Designing a nanobody against a Bacillota HTH LytTR-type domain-containing protein

The target was an HTH LytTR-type domain-containing protein from Bacillota.

Target sequence: MKLAIVCDHFVFLKKLLRVIEKEYSIADIDVYEDLNGYQNCGRYHDALLADIDTIGLKGLKCINSHPQPFTYIIYLAMNRNYMEDAYGVNVLGYVLKNQIEDKIYIKLQKIRNLMQIHKIYELKSERQLVRVPEYKMMYCYLEDGFMYLELDHEKRIRLSYRTLIELKNILSSRFWRINRNCIVNKDKIIAIDHARHEIKLINGHSFHVSRREWVQFKKSNHTTLGEH

Starting nanobody, numbered sequentially along the chain: QVQLQESGGGLVQAGGSLRLSCAASGRTDSIRLMGWFRQAPGTEREFVAAIFRRTVSTYYADSVKGRFTISIDKAKNTVYLQMNSLKPEDTAVYYCAAFASNSSGNPYDYWGQGTQVTVSS

Structure prediction before any mutation:
Amino acid sequence: MKLAIVCDHFVFLKKLLRVIEKEYSIADIDVYEDLNGYQNCGRYHDALLADIDTIGLKGLKCINSHPQPFTYIIYLAMNRNYMEDAYGVNVLGYVLKNQIEDKIYIKLQKIRNLMQIHKIYELKSERQLVRVPEYKMMYCYLEDGFMYLELDHEKRIRLSYRTLIELKNILSSRFWRINRNCIVNKDKIIAIDHARHEIKLINGHSFHVSRREWVQFKKSNHTTLGEH
Amino acid sequence: QVQLQESGGGLVQAGGSLRLSCAASGRTDSIRLMGWFRQAPGTEREFVAAIFRRTVSTYYADSVKGRFTISIDKAKNTVYLQMNSLKPEDTAVYYCAAFASNSSGNPYDYWGQGTQVTVSS
């Protein structure tokens, strides 16, 4: 877990760090004395602990108006005065500073669980690593001996993996190898044509599912079918 | 373990400047932050300044903001405190501190022996 903390109160910050590190192995923790330092850091974080007494109401509204996908937020405060303003898309808690010993571990565990649901991959692309959120990934395929990852909105990344088996071993169970040349993100399927053995993704593209994979797909879903 | 060695204390006139150094040795890669605390006779030890090793984020007590500057040389594992516009109220023993892990992997504070700073009027 990559954790950012925005806090300008050293005594509280030190107490917070002690609580976090007692419950967790040394995590990847970045500390910023103000919101500007955090927003300009150029680094990705899975979680933000933001001290409202540091950032103020203006800073709180700024964060909530520009939510970063899969950066989960816990607000820290001396009192409950800003609880209604703190309600936001990725906000998982509003924790009083005198309650961090009791509450912060539970919130961090919730974030850890959500990270497994909304995974970000570090994938090899040519000579570099690229960070790709799972929700942006449509499908992966082999074309002319090269591995490609199709993203939302017509973007394509060339990956440095040689086989679909190699790639499938990295990808979560949300990914389904539908034939010898293609792996799809199951969360992107919007329609299934049982007569044609085809699936349709949210980008409008249709794909043929191999006979072998279709049989396996039918077996795994047969126990959930009711009578019509 | 972490060992901390302070230097640079001494006697200086009001309005003068002094630079403290604190060199860290041992398990220095476990150090998350380093800082300075001070204690005058008959008082509790008080926070002065701290620097976060990774982000180089700095923190200051209100009484020293604008007069003191903390910095770090990561290659030497050494933190500095530049003290300008010194006042008689700044007279204290200055302690270097490091927030790190002990041999069991638990959070632990390490302290130097202290260095005396005396500001004459």
């Amino acid at each position: 877990m990559k954790l950012a903390i925005v806090c300008d109160h050293f005594v509280f910050l030190k107490k917070l760090l002690r609580v976090i590190e007692k419950e967790y192995s040394i995590a990847d923790i970045d500390v910023y004395e103000d919101l500007n330092g955090y927003q300009n850091c150029g680094r990705y974080h899975d979680a933000l602990l933001a001290d409202i007494d540091t950032i103020g109401l203006k800073g709180l509204k700024c964060i909530n108006s520009h939510p970063q996908p899969f950066t989960y937020i816990i607000y820290l405060a001396m009192n409950r005065n800003y609880m209604e303003d703190a309600y936001g898309v990725n906000v998982l808690g509003y924790v009083l500073k005198n309650q961090i010993e009791d509450k912060i571990y539970i919130k961090l565990q919730k974030i850890r669980n959500l990270m497994q649901i909304h995974k970000i991959y570090e994938l090899k692309s040519e000579r570099q690593l690229v960070r790709v959120p799972e929700y942006k990934m449509m499908y992966c395929y082999l074309e002319d001996g090269f591995m490609y990852l199709e993203l939302d909105h017509e973007k394509r990344i060339r990956l440095s993996y040689r086989t679909l088996i190699e790639l499938k071993n990295i990808l979560s169970s949300r990914f389904w190898r539908i034939n010898r040349n293609c792996i799809v993100n199951k969360d992107k399927i919007i329609a299934i044509d049982h007569a044609r053995h085809e699936i349709k993704l949210i980008n409008g593209h249709s794909f043929h599912v191999s006979r072998r994979e279709w049989v396996q797909f039918k077996k795994s879903n047969h126990t959930t079918l009711g009578e019509h | 373990q972490v060992q901390l060695q302070e230097s640079g204390g001494g006697l200086v006139q009001a309005g003068g400047s002094l630079r403290l150094s604190c060199a860290a040795s041992g398990r220095t890669d476990s150090i998350r932050l380093m800082g300075w605390f001070r204690q005058a006779p008959g008082t509790e030890r008080e926070f002065v300044a701290a620097i976060f090793r990774r982000t180089v984020s700095t923190y200051y007590a209100d009484s020293v903001k604008g007069r003191f500057t903390i910095s770090i040389d990561k290659a030497k594992n050494t933190v500095y405190l530049q003290m300008n516009s010194l006042k008689p109220e700044d007279t204290a023993v200055y302690y270097c501190a490091a927030f790190a892990s002990n041999s069991s992997g638990n959070p632990y504070d390490y302290w130097g022996q202290g260095t005396q700073v005396t500001v004459s009027s």

All structures here are computer models of binder and target, and the binding outcomes are predictions drawn from them, not measurements.

Step 1 applied F52Y+Y59N+D109F to the starting nanobody. In CDR2, F52 lay against target V31, while Y59 hydrogen-bonded to the backbone of target C7 and touched D8, F10, L13, V31 and E33. D109 in CDR3 formed salt bridges with target K14 and R18. Predicted affinity was lower, and the starting sequence remained the working design. The nanobody docked differently, with Y52 and N59 against target P69 and F109 among target F70, Y72 and M115. Losing a large aromatic contact and the salt bridges together may have undermined the original arrangement.

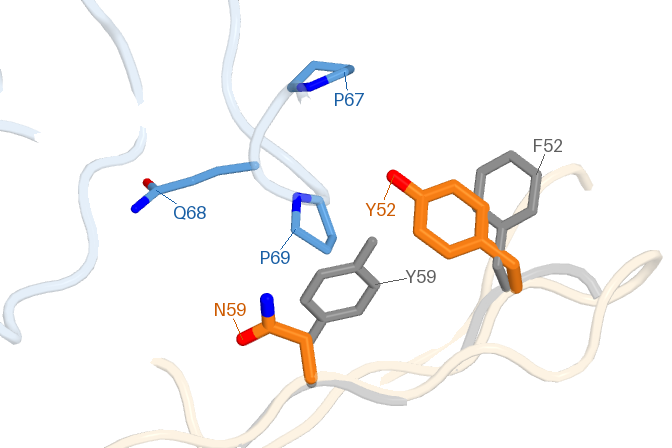
Y59N and F52Y near target P67, Q68 and P69 in superposed models, with old side chains gray, new ones orange and target residues blue. The close-ups each come from a single predicted structure, whose polar contacts are dashed; a bond that most other predictions lack is treated as absent in the text.

Step 2 made the change F99D in CDR3, where the phenylalanine had rested against target K14, L17 and R18. This was a predicted gain, and it became the working design. D99 formed salt bridges with K14 and R18, and binder F52 picked up contacts with target L13 and L17. Pairing a carboxylate with two basic residues probably outweighed both the lost ring and the nearby negative charge of target E21.

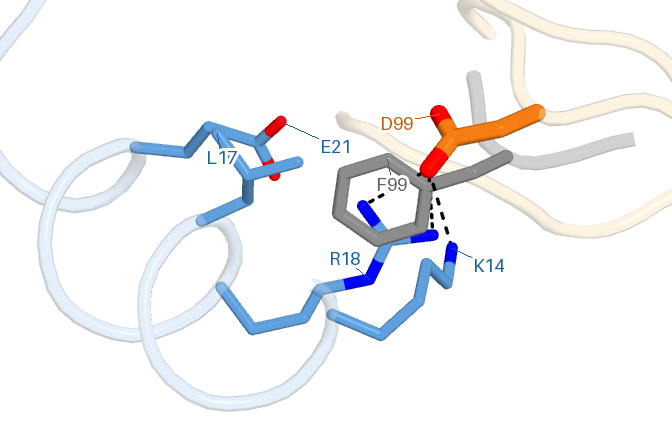
F99D with target K14, L17, R18 and E21.

Step 3 tried R54W in CDR2. The arginine formed a salt bridge with target D30, though it also sat near the like charge of target R43. The variant was predicted to bind much worse and was dropped. No reliable binding arrangement emerged. Tryptophan cannot supply the ion pair, and its rigid ring may have fitted poorly at this charged patch.

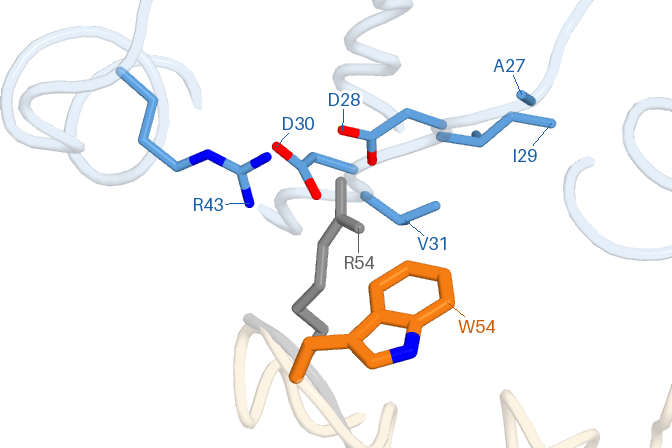
R54W with target A27 through V31 and R43.

Step 4 tested S57D. This CDR2 serine hydrogen-bonded to the backbone of target V31 and to target E33. Predicted affinity fell sharply, so the serine stayed. The nanobody took up a different position in which D57 had no consistent partner. Aspartate lacks the donor hydroxyl of serine and would probably be repelled by E33.

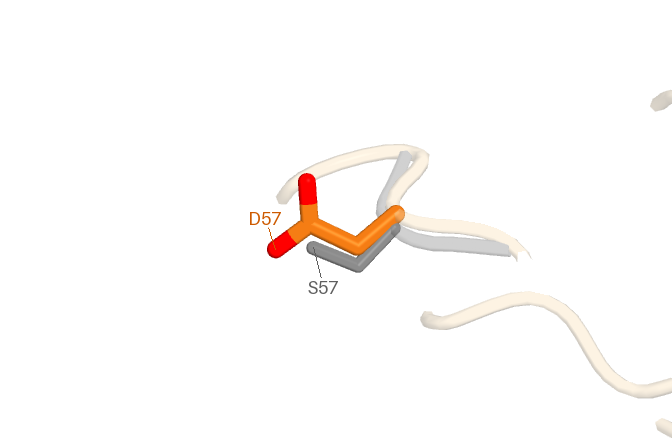
S57D in superposed models, with no target residue close enough to be drawn.

Step 5 combined R32K+A50L+D99G. R32 in CDR1 touched target L17 and formed a salt bridge with E21, close to the positive charge of R18. A50 in CDR2 contacted target F10, and D99 paired with target K14 and R18. The combination was computed to be strongly unfavorable and was discarded. Its placement on the target was uncertain. Glycine gave up the salt bridges and leucine may have crowded F10, but the effects could not be separated, including that of the charge-preserving lysine.

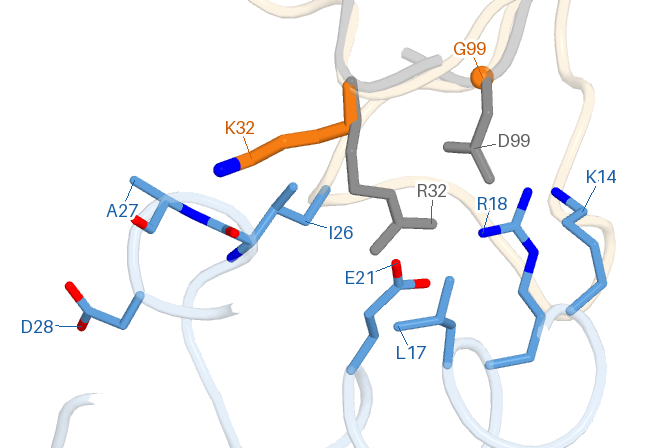
R32K and D99G in superposed models, with target K14, L17, R18 and E21.

Step 6 returned to the serine that bonded to target V31 and E33, with S57H. The result was a far poorer predicted binder and was not kept. The model did not settle on a binding position. Histidine can donate a hydrogen bond but is much larger, so this and S57D together suggested that the site needs a small, neutral donor.

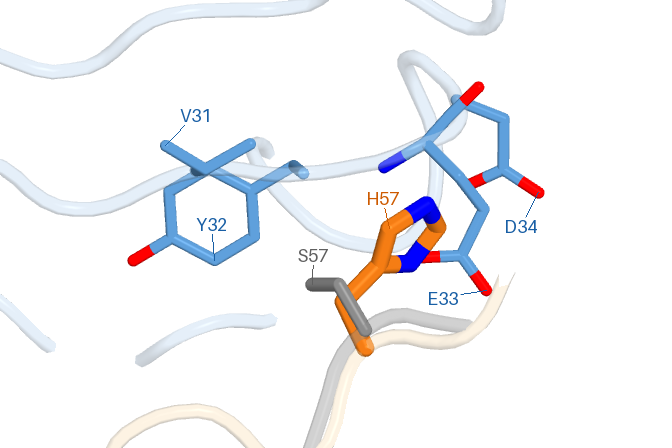
S57H in superposed models, with target V31, Y32, E33 and D34.

Step 7 introduced R32S+R54L+Y108L. The two arginines were paired with target E21 and D30 respectively, whereas Y108 in CDR3 only grazed target R18. A large predicted loss followed, leaving the working design unchanged. No dependable complex was obtained. Removing both salt bridges was a plausible cause, especially as replacing R54 alone had already been costly.

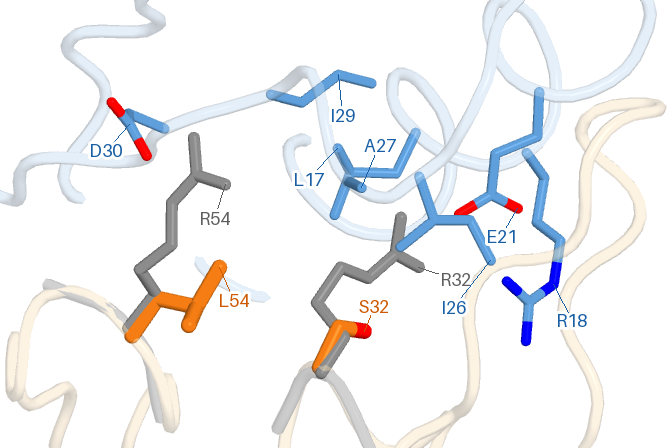
R54L and R32S in superposed models, with target L17, R18, E21, I29 and D30.

Step 8 made the single change A50Y, at the alanine whose methyl group met target F10. Predicted affinity was much lower, and alanine was retained. The variant could not be placed with confidence. Binder L33, F47 and Y59 also surrounded F10, so a tyrosine probably took up room that the target's ring needed.

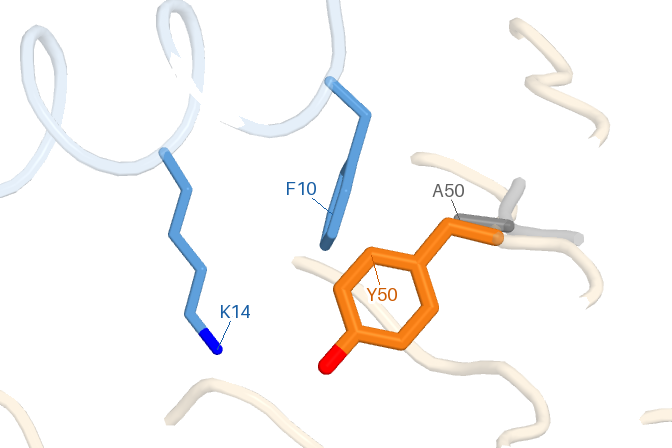
A50Y with target F10 and K14.

Step 9 joined S57D+Y59H+Y108H. S57 bonded to target V31 and E33, Y59 bonded to the target C7 backbone and covered F10 and its neighbors, and Y108 brushed target R18. This variant was predicted to bind far worse and was set aside. Its docking was unresolved. S57D had been damaging by itself and may have sufficed here, so little could be learned about the histidines.

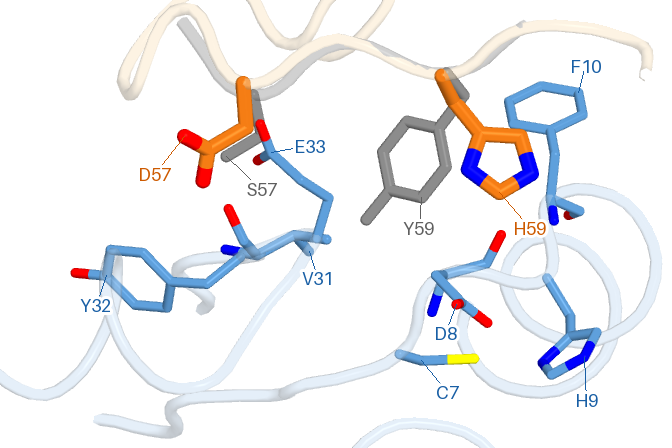
Y59H and S57D in superposed models, with target C7, D8, F10, V31 and E33.

Step 10 tested R32L, replacing the arginine that lay against target L17 and paired with E21. The change was computed to be highly unfavorable and was not adopted. It yielded no trustworthy arrangement. Leucine could in principle keep a nonpolar contact and avoid repulsion from target R18, which suggested that the salt bridge mattered more than either.

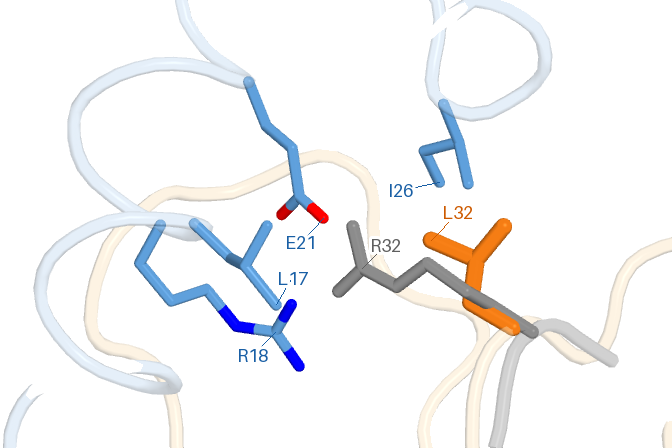
R32L in superposed models, with target L17, R18, E21 and I26.

Step 11 reversed the charge at the same position with R32E, next to target L17, R18 and E21. The predicted loss was large, and R32 stayed. The nanobody shifted, and E32 found no lasting partner, not even R18. Contacts of binder S57 with target E33, P107 with E21, and D109 with K14 also disappeared. Repulsion from E21 probably disturbed the wider interface.

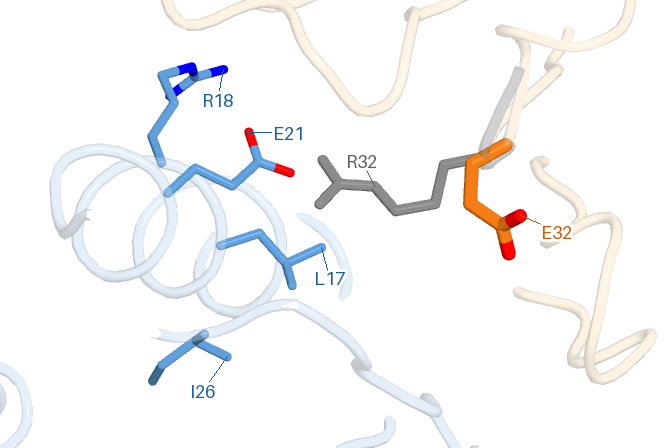
R32E with target L17, R18, E21 and I26.

Step 12 applied R32N+F52D+R54D. The arginines held target E21 and D30, and F52 sat against target L13, L17 and V31. Predicted affinity dropped steeply, and the changes were rejected. The model offered no clear binding mode. Both salt bridges were removed, and carboxylates were put where a hydrophobic patch and an acidic residue had been engaged, any of which could have contributed.

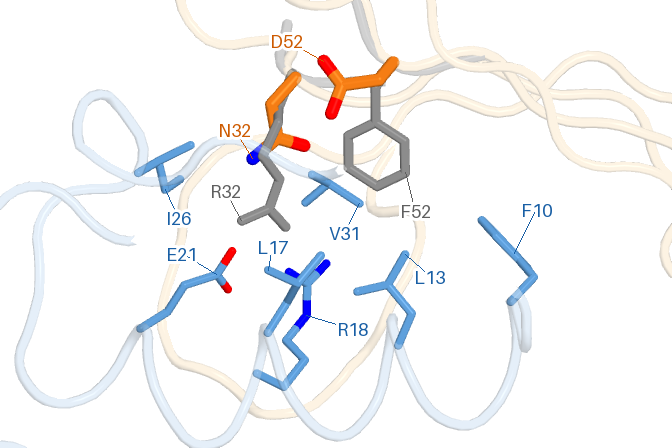
F52D and R32N in superposed models, with target L13, L17, R18, E21 and V31.

Step 13 tried T58V in CDR2, where threonine made only marginal contact with target E33. Predicted affinity was essentially unchanged, and the working design kept T58. Valine was just as peripheral, suggesting that the threonine hydroxyl contributed little.

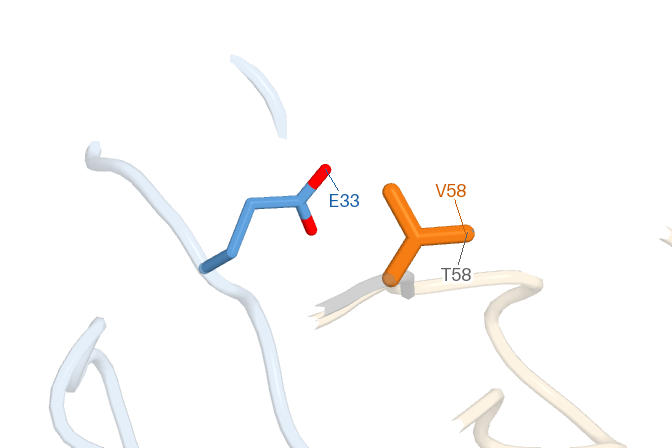
T58V with target E33.

Step 14 combined A50L+T55D+D109Y. A50 touched target F10, and D109 paired with target K14 and R18. T55 in CDR2 lay along target D30, V31 and Y32 and hydrogen-bonded to the V31 backbone. The variant was a much poorer predicted binder and went no further. Its position on the target could not be established. Crowding of F10, a negative charge beside D30 and the lost salt bridges were all possible causes.

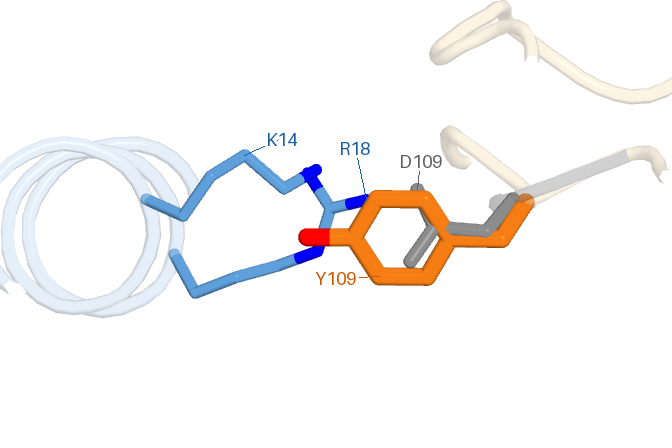
D109Y in superposed models, with target K14 and R18.

Step 15 made the change D99S at the aspartate that bridged to target K14 and R18. It was predicted to bind much worse, so D99 remained. No convincing complex formed in the model. Serine offered neither the charge of aspartate nor the broad surface of the original phenylalanine, which probably left it little hold on these residues.

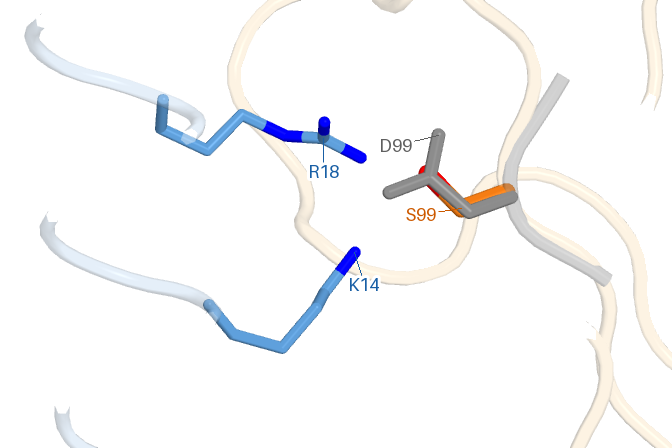
D99S in superposed models, with target K14 and R18.

Step 16 tested S101I, at a CDR3 position with no persistent contact with the target. The predicted effect was about neutral, and the change was not carried forward. Isoleucine only skimmed target I26, apparently burying too little surface to matter.

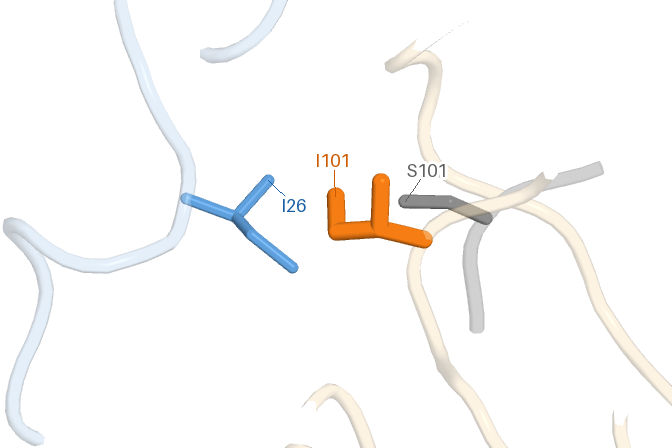
S101I with target I26.

Step 17 introduced L33F+T58R+P107F. L33 in CDR1 touched only target F10, T58 grazed target E33, and P107 in CDR3 rested against target R18 and E21. Predicted affinity was higher, and all three changes entered the working design. F33 reached target F10, L13, K14, L17 and V31, while R58 and F107 made only glancing contacts. Binder F52 gave up target L13 and L17 and gained D30, and binder R54 added a hydrogen bond to the target I29 backbone. Fuller coverage of the hydrophobic patch by F33 was a likely explanation, but no variant tested that change alone.

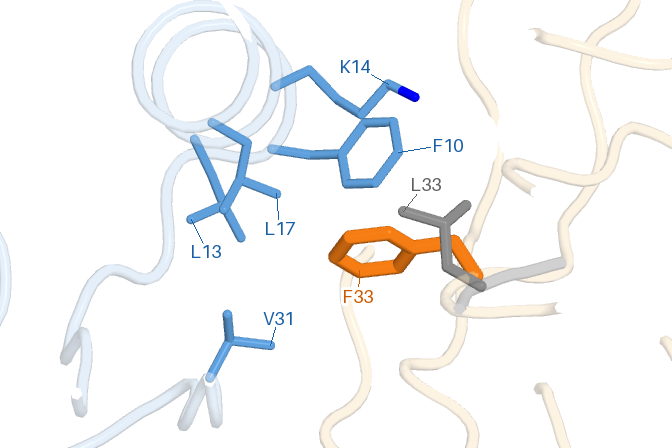
L33F with target F10, L13, K14, L17 and V31.

The best design overall carried L33F+T58R+F99D+P107F. It was predicted to bind far better than the starting nanobody, and its interface was modeled with confidence.

Final sequence: QVQLQESGGGLVQAGGSLRLSCAASGRTDSIRFMGWFRQAPGTEREFVAAIFRRTVSRYYADSVKGRFTISIDKAKNTVYLQMNSLKPEDTAVYYCAADASNSSGNFYDYWGQGTQVTVSS

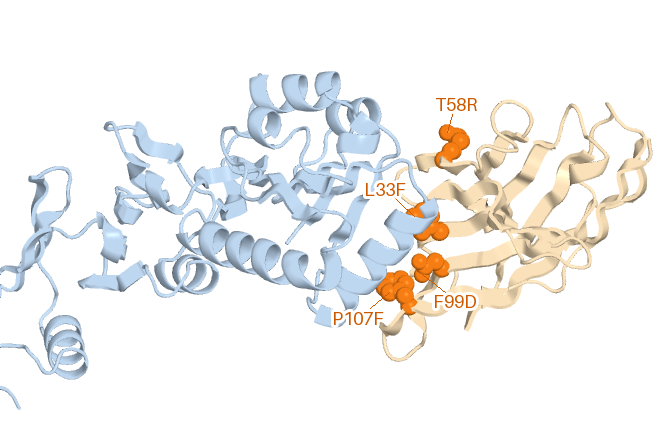
The whole final complex, with the target pale blue, the binder pale orange and the side chains that differ from the start as orange spheres.

Overall, the predictions favored a binder that covered the target's hydrophobic F10, L13, L17 and V31 and matched the charges around them. In the best design, aromatic residues at binder positions 33, 47, 52 and 59 provided that cover, with a small alanine at 50 apparently leaving room for F10. Arginines at binder 32 and 54 met target E21 and the D28/D30 pair, and aspartates at 99 and 109 met target K14 and R18. Small hydroxyl side chains at binder 55 and 57 bonded to the target strand at V31. Support from single changes was clearest for R32, A50, R54, S57 and D99, while positions 58 and 101 were indifferent to the single changes tried. The predictions argued against removing or reversing the paired charges, adding bulk at 50 or 57, and placing an acidic side chain beside target E33.